Q: The target is an HTH cro/C1-type domain-containing protein from Pseudomonadota.

Target sequence: MDKRYATLTLPQQLELRKKAISDVLANPQWSLAQAVRHLKKTMHLTTAELAQLAGISFRTLQDIEREKSEGTVQTMNRVFGVLGLKLGVVRVSHDDEFRAVSAPESAHEA

Starting minibinder sequence: SNLTLNVEVPEDGILDDEDKREARKALRKLLRKVRSKRAKRILREGIEYLKEVAPEDALFLIRLVAQDLGIPANIKYFKGGRGRRRAQ

This is the structural model for those sequences.
Amino acid sequence: MDKRYATLTLPQQLELRKKAISDVLANPQWSLAQAVRHLKKTMHLTTAELAQLAGISFRTLQDIEREKSEGTVQTMNRVFGVLGLKLGVVRVSHDDEFRAVSAPESAHEA
Amino acid sequence: SNLTLNVEVPEDGILDDEDKREARKALRKLLRKVRSKRAKRILREGIEYLKEVAPEDALFLIRLVAQDLGIPANIKYFKGGRGRRRAQ
Repeated sequence: MDKRYATLTLPQQLELRKKAISDVLANPQWSLAQAVRHLKKTMHLTTAELAQLAGISFRTLQDIEREKSEGTVQTMNRVFGVLGLKLGVVRVSHDDEFRAVSAPESAHEA
Repeated sequence: SNLTLNVEVPEDGILDDEDKREARKALRKLLRKVRSKRAKRILREGIEYLKEVAPEDALFLIRLVAQDLGIPANIKYFKGGRGRRRAQ
């Protein structure tokens, strides 16, 4: 079977992960399925590879990706745990609260 | 034949220096058991990068090393503070 990681070095894979982290944090409106699809694309992972990295079954991840299941909080934390992230609570806002206090632009201030 | 990467990590998945040292010890045990130059290179690189990687990134690196080797990663989570589980 093809080794998808065989063409990337460990530092290269870590850099792709840093980008994936940044993208997820910049897009809190994404569903889990959207985040999973983005992680796979950005990090050059198959569904099987991502499931193995997250420590969940292939079927569980596939169901989430295909929107057959929303996943449990534990499963979501395992998937986001690949990026060193976990679910938390935020205040509900009727405006752009996500941008007002922790906007990604402030992290990129030149 | 029955190689598995066994590592205990904190429940939050953030590895301090002691946790990284335990992970590197596990990788060094595998390094003595694997035969191929490719497997040895992957393990040596993992050992070195575990020294440099941020605490938040170490678990991913451990899982990635196991995946590149084609072996299972058995990650056991422990509760409590970092380094506090060491009574020995």

A: All structures and outcomes here are computed predictions, which only experiments could confirm.

Q: With the starting binder as the template, what does Glu45→Asp do?

A: The mutant scores above the template and takes its place. Glu45, on the binder's second helix, only grazes the target's Leu10, whereas aspartate settles against it. The charge is unchanged, so the gain may come from the fit of a shorter side chain.

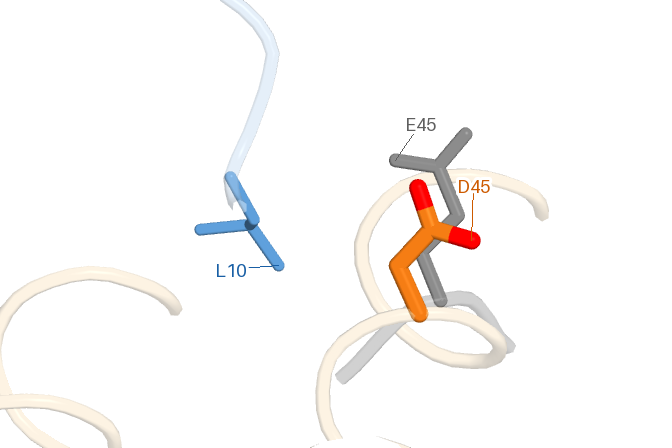
Glu45→Asp beside target Leu10, with the old side chain in gray, the new one in orange and target residues in blue. Throughout, dashed lines are the polar contacts of just the one model drawn; some don't hold up in repeat predictions, and the text doesn't count them.

Q: What about Leu61→Ile/Arg63→Lys, on the binder's third helix?

A: This pair scores above the template, and both mutations are kept. Ile61 rests on target Leu10, which Leu61 hardly reached. Lys63 retains arginine's contact with target Leu53 and adds a hydrogen bond to its backbone. Elsewhere, binder Tyr49 and Asp57 gain packing, while Phe60 loses target Leu53 and Asp68 loses a hydrogen bond to target Gln13. Either mutation could be responsible for the gain.

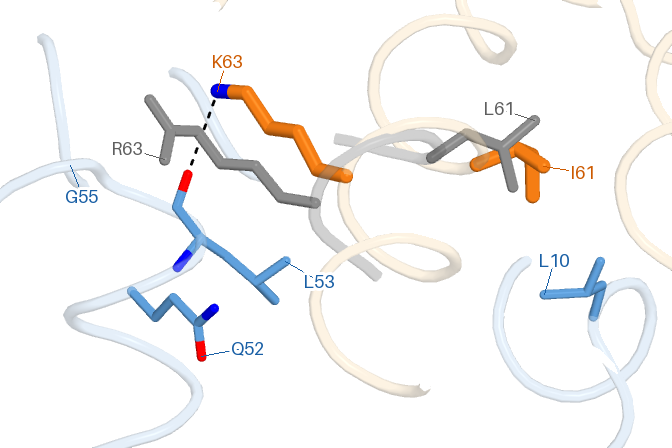
Leu61→Ile/Arg63→Lys with target Leu10, Gln52, Leu53 and Gly55.

Q: How does Glu56→Ala/Asp57→Trp fare?

A: It scores far below the template. Binder Glu56 only brushes target Arg17, but Asp57 forms a salt bridge with that arginine and lies against target Leu14. The mutant has no reliably predicted placement on the target. Replacing the bridging acid with a bulky ring is a plausible cause, though the two mutations are not separated here.

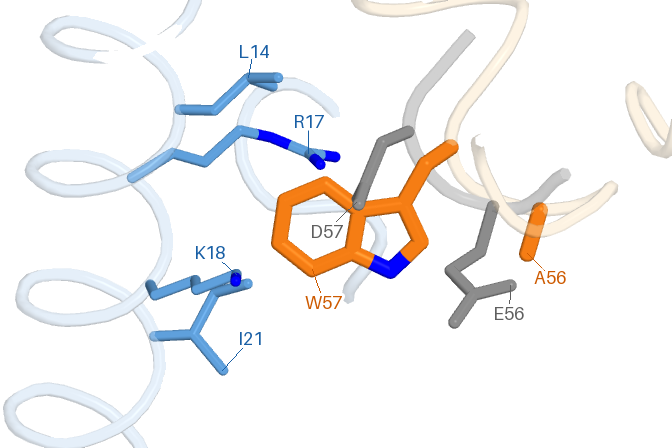
Glu56→Ala/Asp57→Trp with target Leu14, Arg17, Lys18 and Ile21.

Q: And Lys63→Ile on its own?

A: The mutant scores far below the template, so lysine stays. Lys63 both lies along target Leu53 and donates a hydrogen bond to its backbone. Isoleucine's shorter, branched side chain cannot make that bond, which may explain why the prediction finds no convincing bound arrangement.

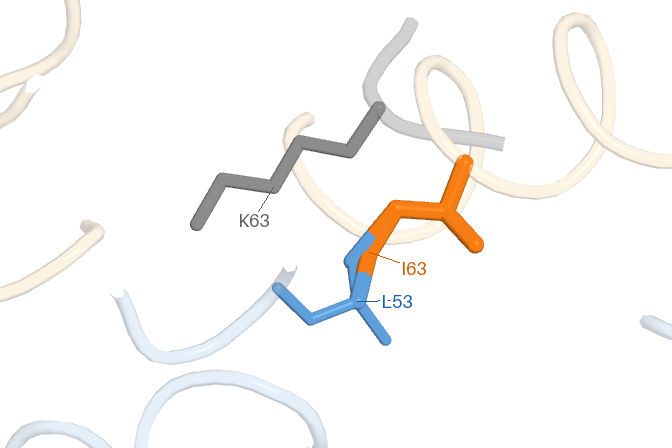
Lys63→Ile beside target Leu53.

Q: What happens with Phe60→Tyr/Gln67→Gly?

A: It scores below the template and is dropped. Tyr60 keeps phenylalanine's contacts with target Leu14, Arg17, Met43 and Val82, and adds Leu53. Gly67, however, retains only a faint touch on target Gln52, where glutamine packed against Glu49, Gln52 and Leu53 and hydrogen-bonded to the first two. The binder also shifts. Emptying position 67 looks the likelier cost, although tyrosine may contribute.

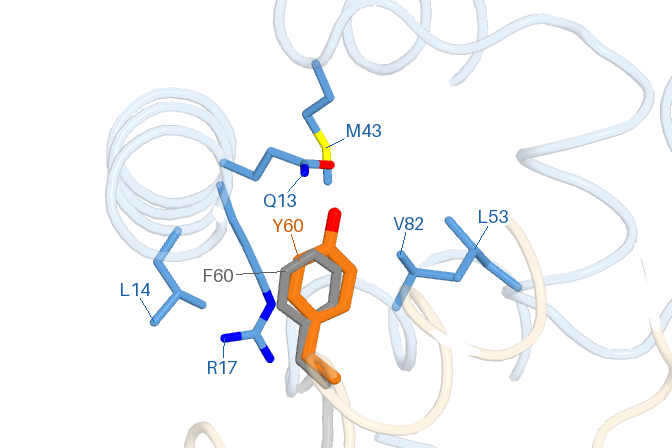
Phe60→Tyr among target Gln13, Leu14, Arg17, Met43, Leu53 and Val82.

Q: How does Gln67→Leu compare?

A: Leucine scores above glutamine and joins the template. It packs against the same target residues, Glu49, Gln52 and Leu53, while giving up the hydrogen bonds to Gln52 and the Glu49 backbone. This patch seems to suit a nonpolar side chain: even polar residues offer carbon surfaces, and hydrogen bonds that merely replace bonds to water may be worth little.

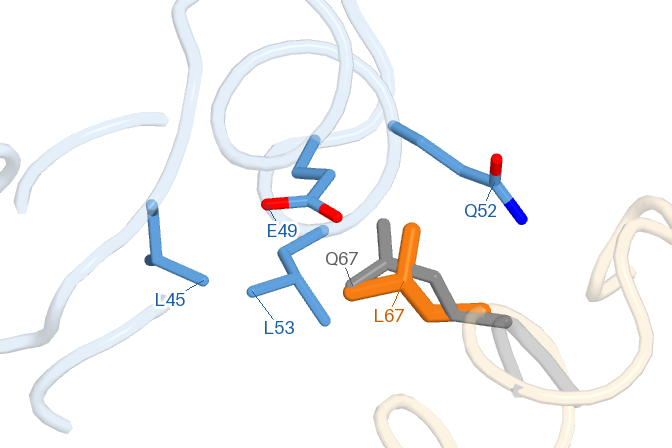
Gln67→Leu with target Leu45, Glu49, Gln52 and Leu53.

Q: What comes of Asp57→Arg/Leu64→Phe?

A: This mutant scores below the template. The salt bridge to target Arg17 is gone, and Arg57 brings a positive charge close to both Arg17 and Lys18. Phe64 meets target Leu10 and Gln13 as leucine did, though the binder moves. Charge repulsion is the more evident explanation, but the larger ring could also matter.

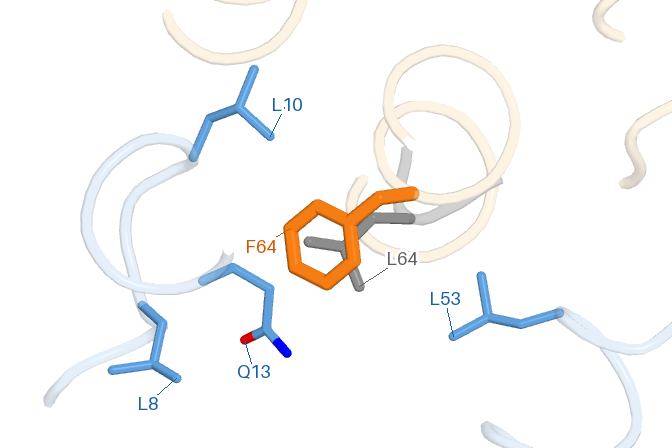
Leu64→Phe with target Leu8, Leu10, Gln13 and Leu53.

Q: And Arg41→Lys/Leu67→Gln?

A: The pair scores below the template, which stays as it is. Binder position 41, on the second helix, makes no lasting target contact with either side chain. Gln67 recovers its hydrogen bonds to target Gln52 and the Glu49 backbone, with the same packing partners. That agrees with the earlier preference for leucine, though an indirect effect of Lys41 remains possible.

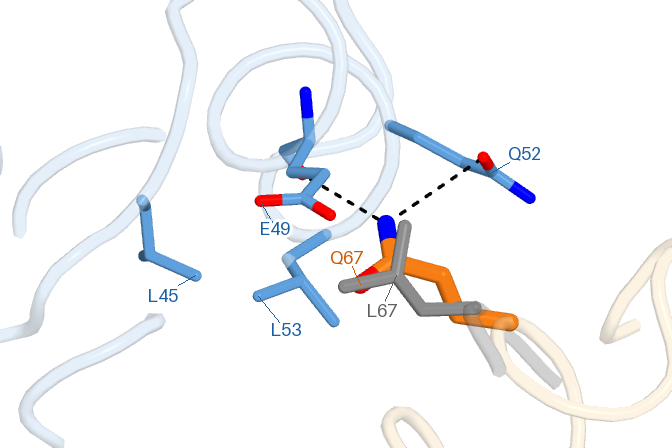
Leu67→Gln with target Leu45, Glu49, Gln52 and Leu53.

Q: Where does Phe60→Arg/Asp68→Phe land?

A: It scores far below the template. Arg60 leaves the target patch of Leu14, Arg17, Met43 and Val82 and hydrogen-bonds to the Gly81 backbone instead. Phe68 reaches target Leu8, Thr9, Leu10 and Gln13, where aspartate had no persistent contact. The binder shifts, and its Tyr49, Asp57 and Ile61 each lose packing. The new contacts apparently cannot make up for these losses and the missing ring at 60.

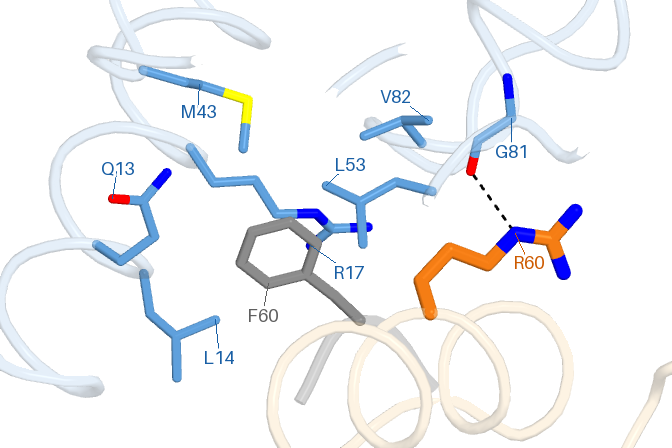
Phe60→Arg with target residues including Leu14, Arg17, Met43, Gly81 and Val82.

Q: What does Glu56→Pro/Leu64→Met do?

A: It scores above the template, and both mutations carry forward. Met64 keeps leucine's contacts with target Leu10 and Gln13 and extends to Leu53. Pro56 skims target Arg17, as glutamate did, and also Gly84. Nearby packing rearranges, with binder Asp57 trading target Leu14 for Arg17. Methionine's flexible reach may help, or proline may steady the early part of the third helix; the pair leaves that open.

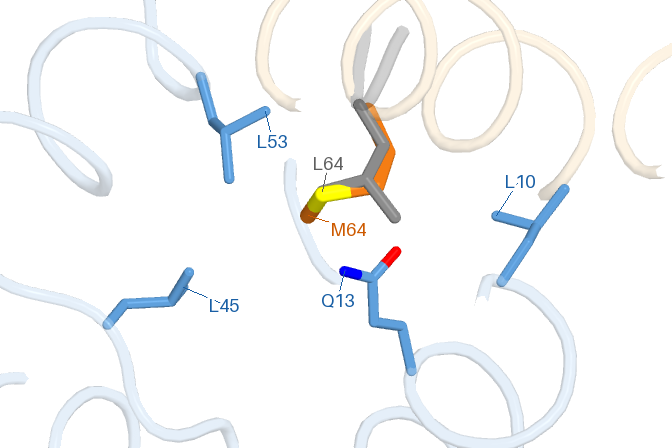
Leu64→Met with target Leu10, Gln13, Leu45 and Leu53.

Q: How about Leu67→Phe?

A: Phenylalanine scores below the template's leucine. The ring still meets target Glu49 and Gln52 and reaches Met1, but it loses Leu53. Being nonpolar therefore seems insufficient here, and leucine's shape probably fits better against that target leucine.

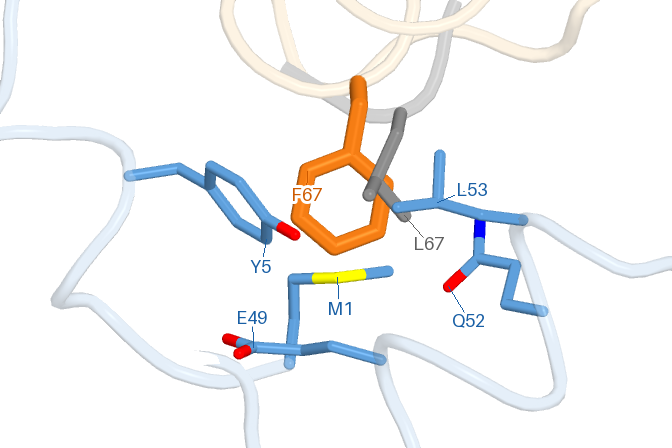
Leu67→Phe with target Met1, Tyr5, Glu49, Gln52 and Leu53.

Q: What is the result of Phe60→Asp/Lys63→Arg?

A: Together they score far below the template. Asp60 gains a salt bridge with target Arg17 but gives up Leu14, Met43 and Val82. As the binder shifts, Arg63 loses lysine's hold on target Leu53 and ends up near the like-charged Arg17. Binder Asp57 also gains a bridge to target Lys18, so added charge pairs seem a poor exchange for the lost packing and backbone bond.

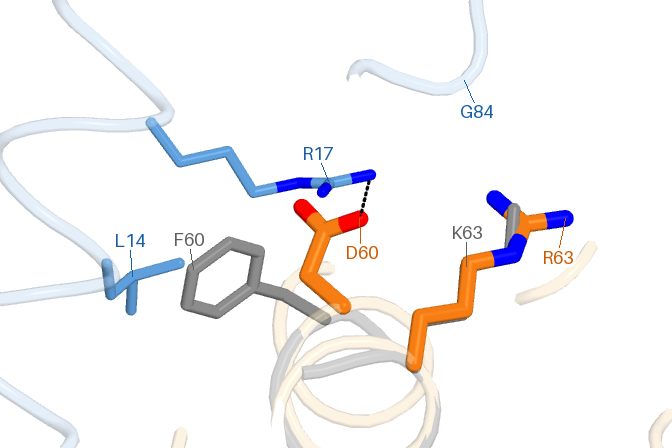
Phe60→Asp/Lys63→Arg with target Leu14, Arg17 and Gly84, the old binder superimposed on the new pose.

Q: And Phe60→Trp/Met64→Arg?

A: This one scores about level with the template and is not adopted. Trp60 covers phenylalanine's partners plus target Leu10 and Gln13. Arg64 hydrogen-bonds to Gln13 but loses methionine's contacts with target Leu10 and Leu53. A gain may offset a loss, or both mutations may be nearly neutral.

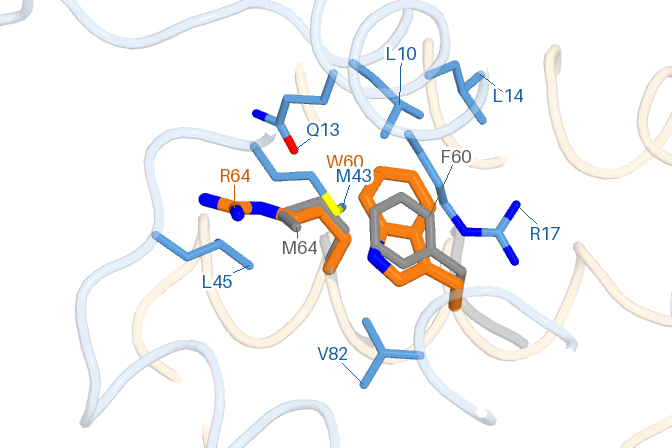
Phe60→Trp/Met64→Arg with target residues including Leu10, Gln13, Leu14, Arg17, Met43 and Val82.

Q: How does Met64→Gln/Leu67→Phe do?

A: It scores far below the template. Gln64 stays against target Leu10 and Gln13 and hydrogen-bonds to Tyr5, but no longer reaches Leu53. Phe67 keeps leucine's partners this time, while binder Lys63 loses its bond to the target's Leu53 backbone. Phe67 was already unfavorable alone, and the poorer engagement of Leu53 from positions 63 and 64 may add to the cost.

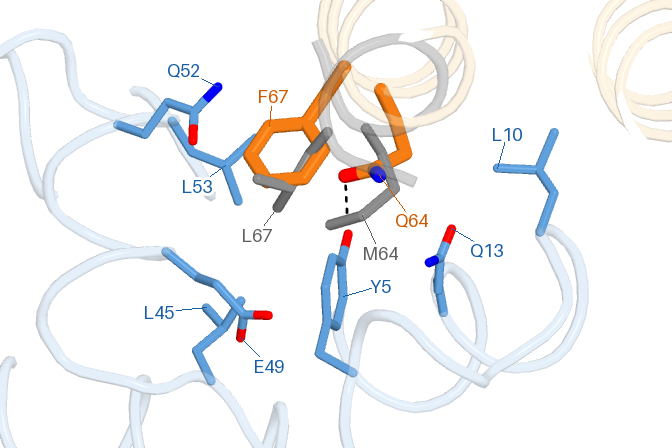
Met64→Gln/Leu67→Phe with target Tyr5, Leu10, Gln13, Leu45, Glu49, Gln52 and Leu53.

Q: What about Asp57→Ala alone?

A: Alanine scores far below the template. Asp57 packs against target Arg17 and pairs with its charge, whereas Ala57 scarcely reaches it. With no other mutation involved, this is the clearest sign that the aspartate matters to predicted binding, most likely through its salt bridge. It also fits the setbacks in mutants carrying tryptophan or arginine here.

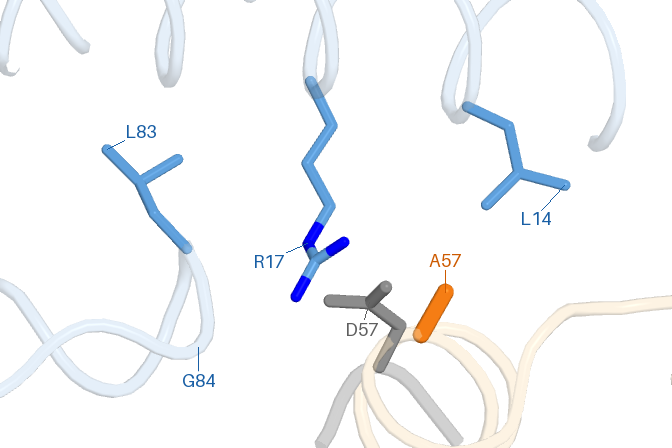
Asp57→Ala with target Leu14, Arg17, Leu83 and Gly84.

Q: What follows from Phe60→Asn/Leu67→Val?

A: The mutant scores far below the template. Asn60 keeps target Arg17 and Val82 and bonds to the Gly81 backbone, but loses Leu14 and Met43. Val67 holds target Gln52 and Leu53 while exchanging Glu49 for Tyr5, and binder Met64 loses Leu53. Either mutation may hurt, though every mutant without an aromatic ring at 60 has fallen sharply.

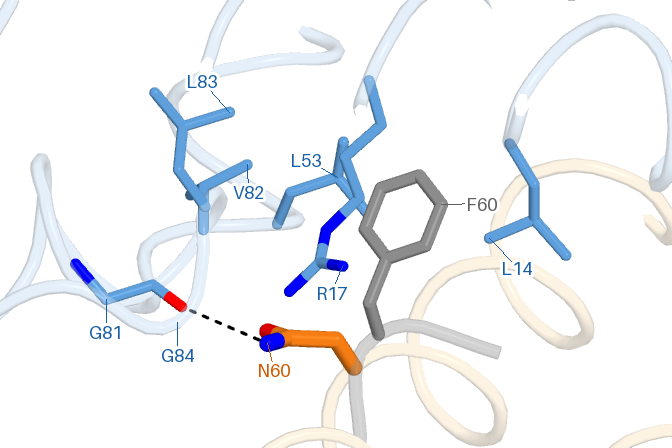
Phe60→Asn with target residues including Leu14, Arg17, Leu53, Gly81 and Val82.

Q: How does Asp45→Phe turn out?

A: It scores below the template. Phe45 lies against target Leu10, as aspartate does, and adds Pro11. A ring would seem well suited to those nonpolar neighbors, so the contacts do not explain the drop.

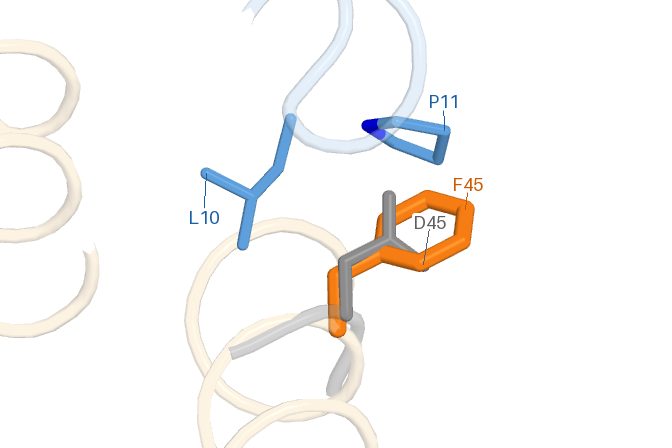
Asp45→Phe beside target Leu10 and Pro11.

Q: And Asp45→Gly?

A: Glycine also scores below the template, so Asp45 stays. Packing on target Leu10 dwindles to a light touch, and glycine may loosen the binder's helix as well. Contact alone cannot account for this position, since phenylalanine touches more of the target and still trails aspartate.

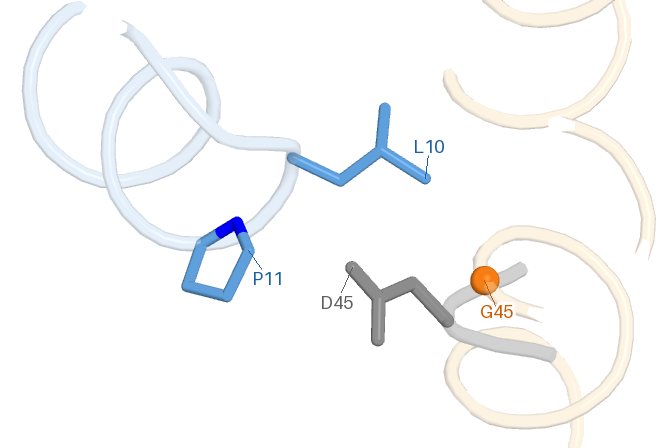
Asp45→Gly beside target Leu10 and Pro11.

Q: Which design is best overall?

A: The template carrying Glu45→Asp/Glu56→Pro/Leu61→Ile/Arg63→Lys/Leu64→Met/Gln67→Leu. It scores far above the starting binder, and its interface is predicted with confidence.

Final sequence: SNLTLNVEVPEDGILDDEDKREARKALRKLLRKVRSKRAKRILRDGIEYLKEVAPPDALFIIKMVALDLGIPANIKYFKGGRGRRRAQ

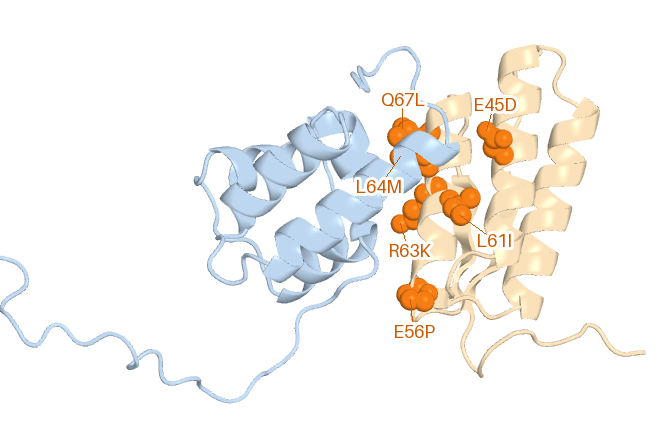
The whole final complex, with the target in pale blue, the binder in pale orange and side chains that differ from the start as orange spheres.

Q: What does this target want from a binder?

A: The predictions favor a largely nonpolar face on the binder's third helix, supported by well-placed charges. They favor aspartate at 57, paired with target Arg17, and lysine at 63, bonded to the target's Leu53 backbone. At 60 they favor an aromatic ring over target Leu14, Arg17, Met43 and Val82, with phenylalanine retained and tryptophan tolerated alongside Arg64. Leucine is preferred at 67, against target Glu49, Gln52 and Leu53.

Binder Met64 spans target Leu10, Gln13 and Leu53, and Ile61 ends up against target Leu14, though these two, like Pro56, arrived in pairs and have no separate credit. Binder Asp68 hydrogen-bonds to target Gln13 in the final model. On the second helix, Tyr49 covers target Pro11 and Leu14, and aspartate at 45, beside target Leu10, is favored over glutamate, phenylalanine and glycine.

The predictions argue against removing or reversing the charge at 57, isoleucine at 63, nonaromatic polar residues at 60, and glutamine or phenylalanine at 67. In these mutants, a new hydrogen bond or salt bridge that comes at the expense of nonpolar packing never brings a predicted gain.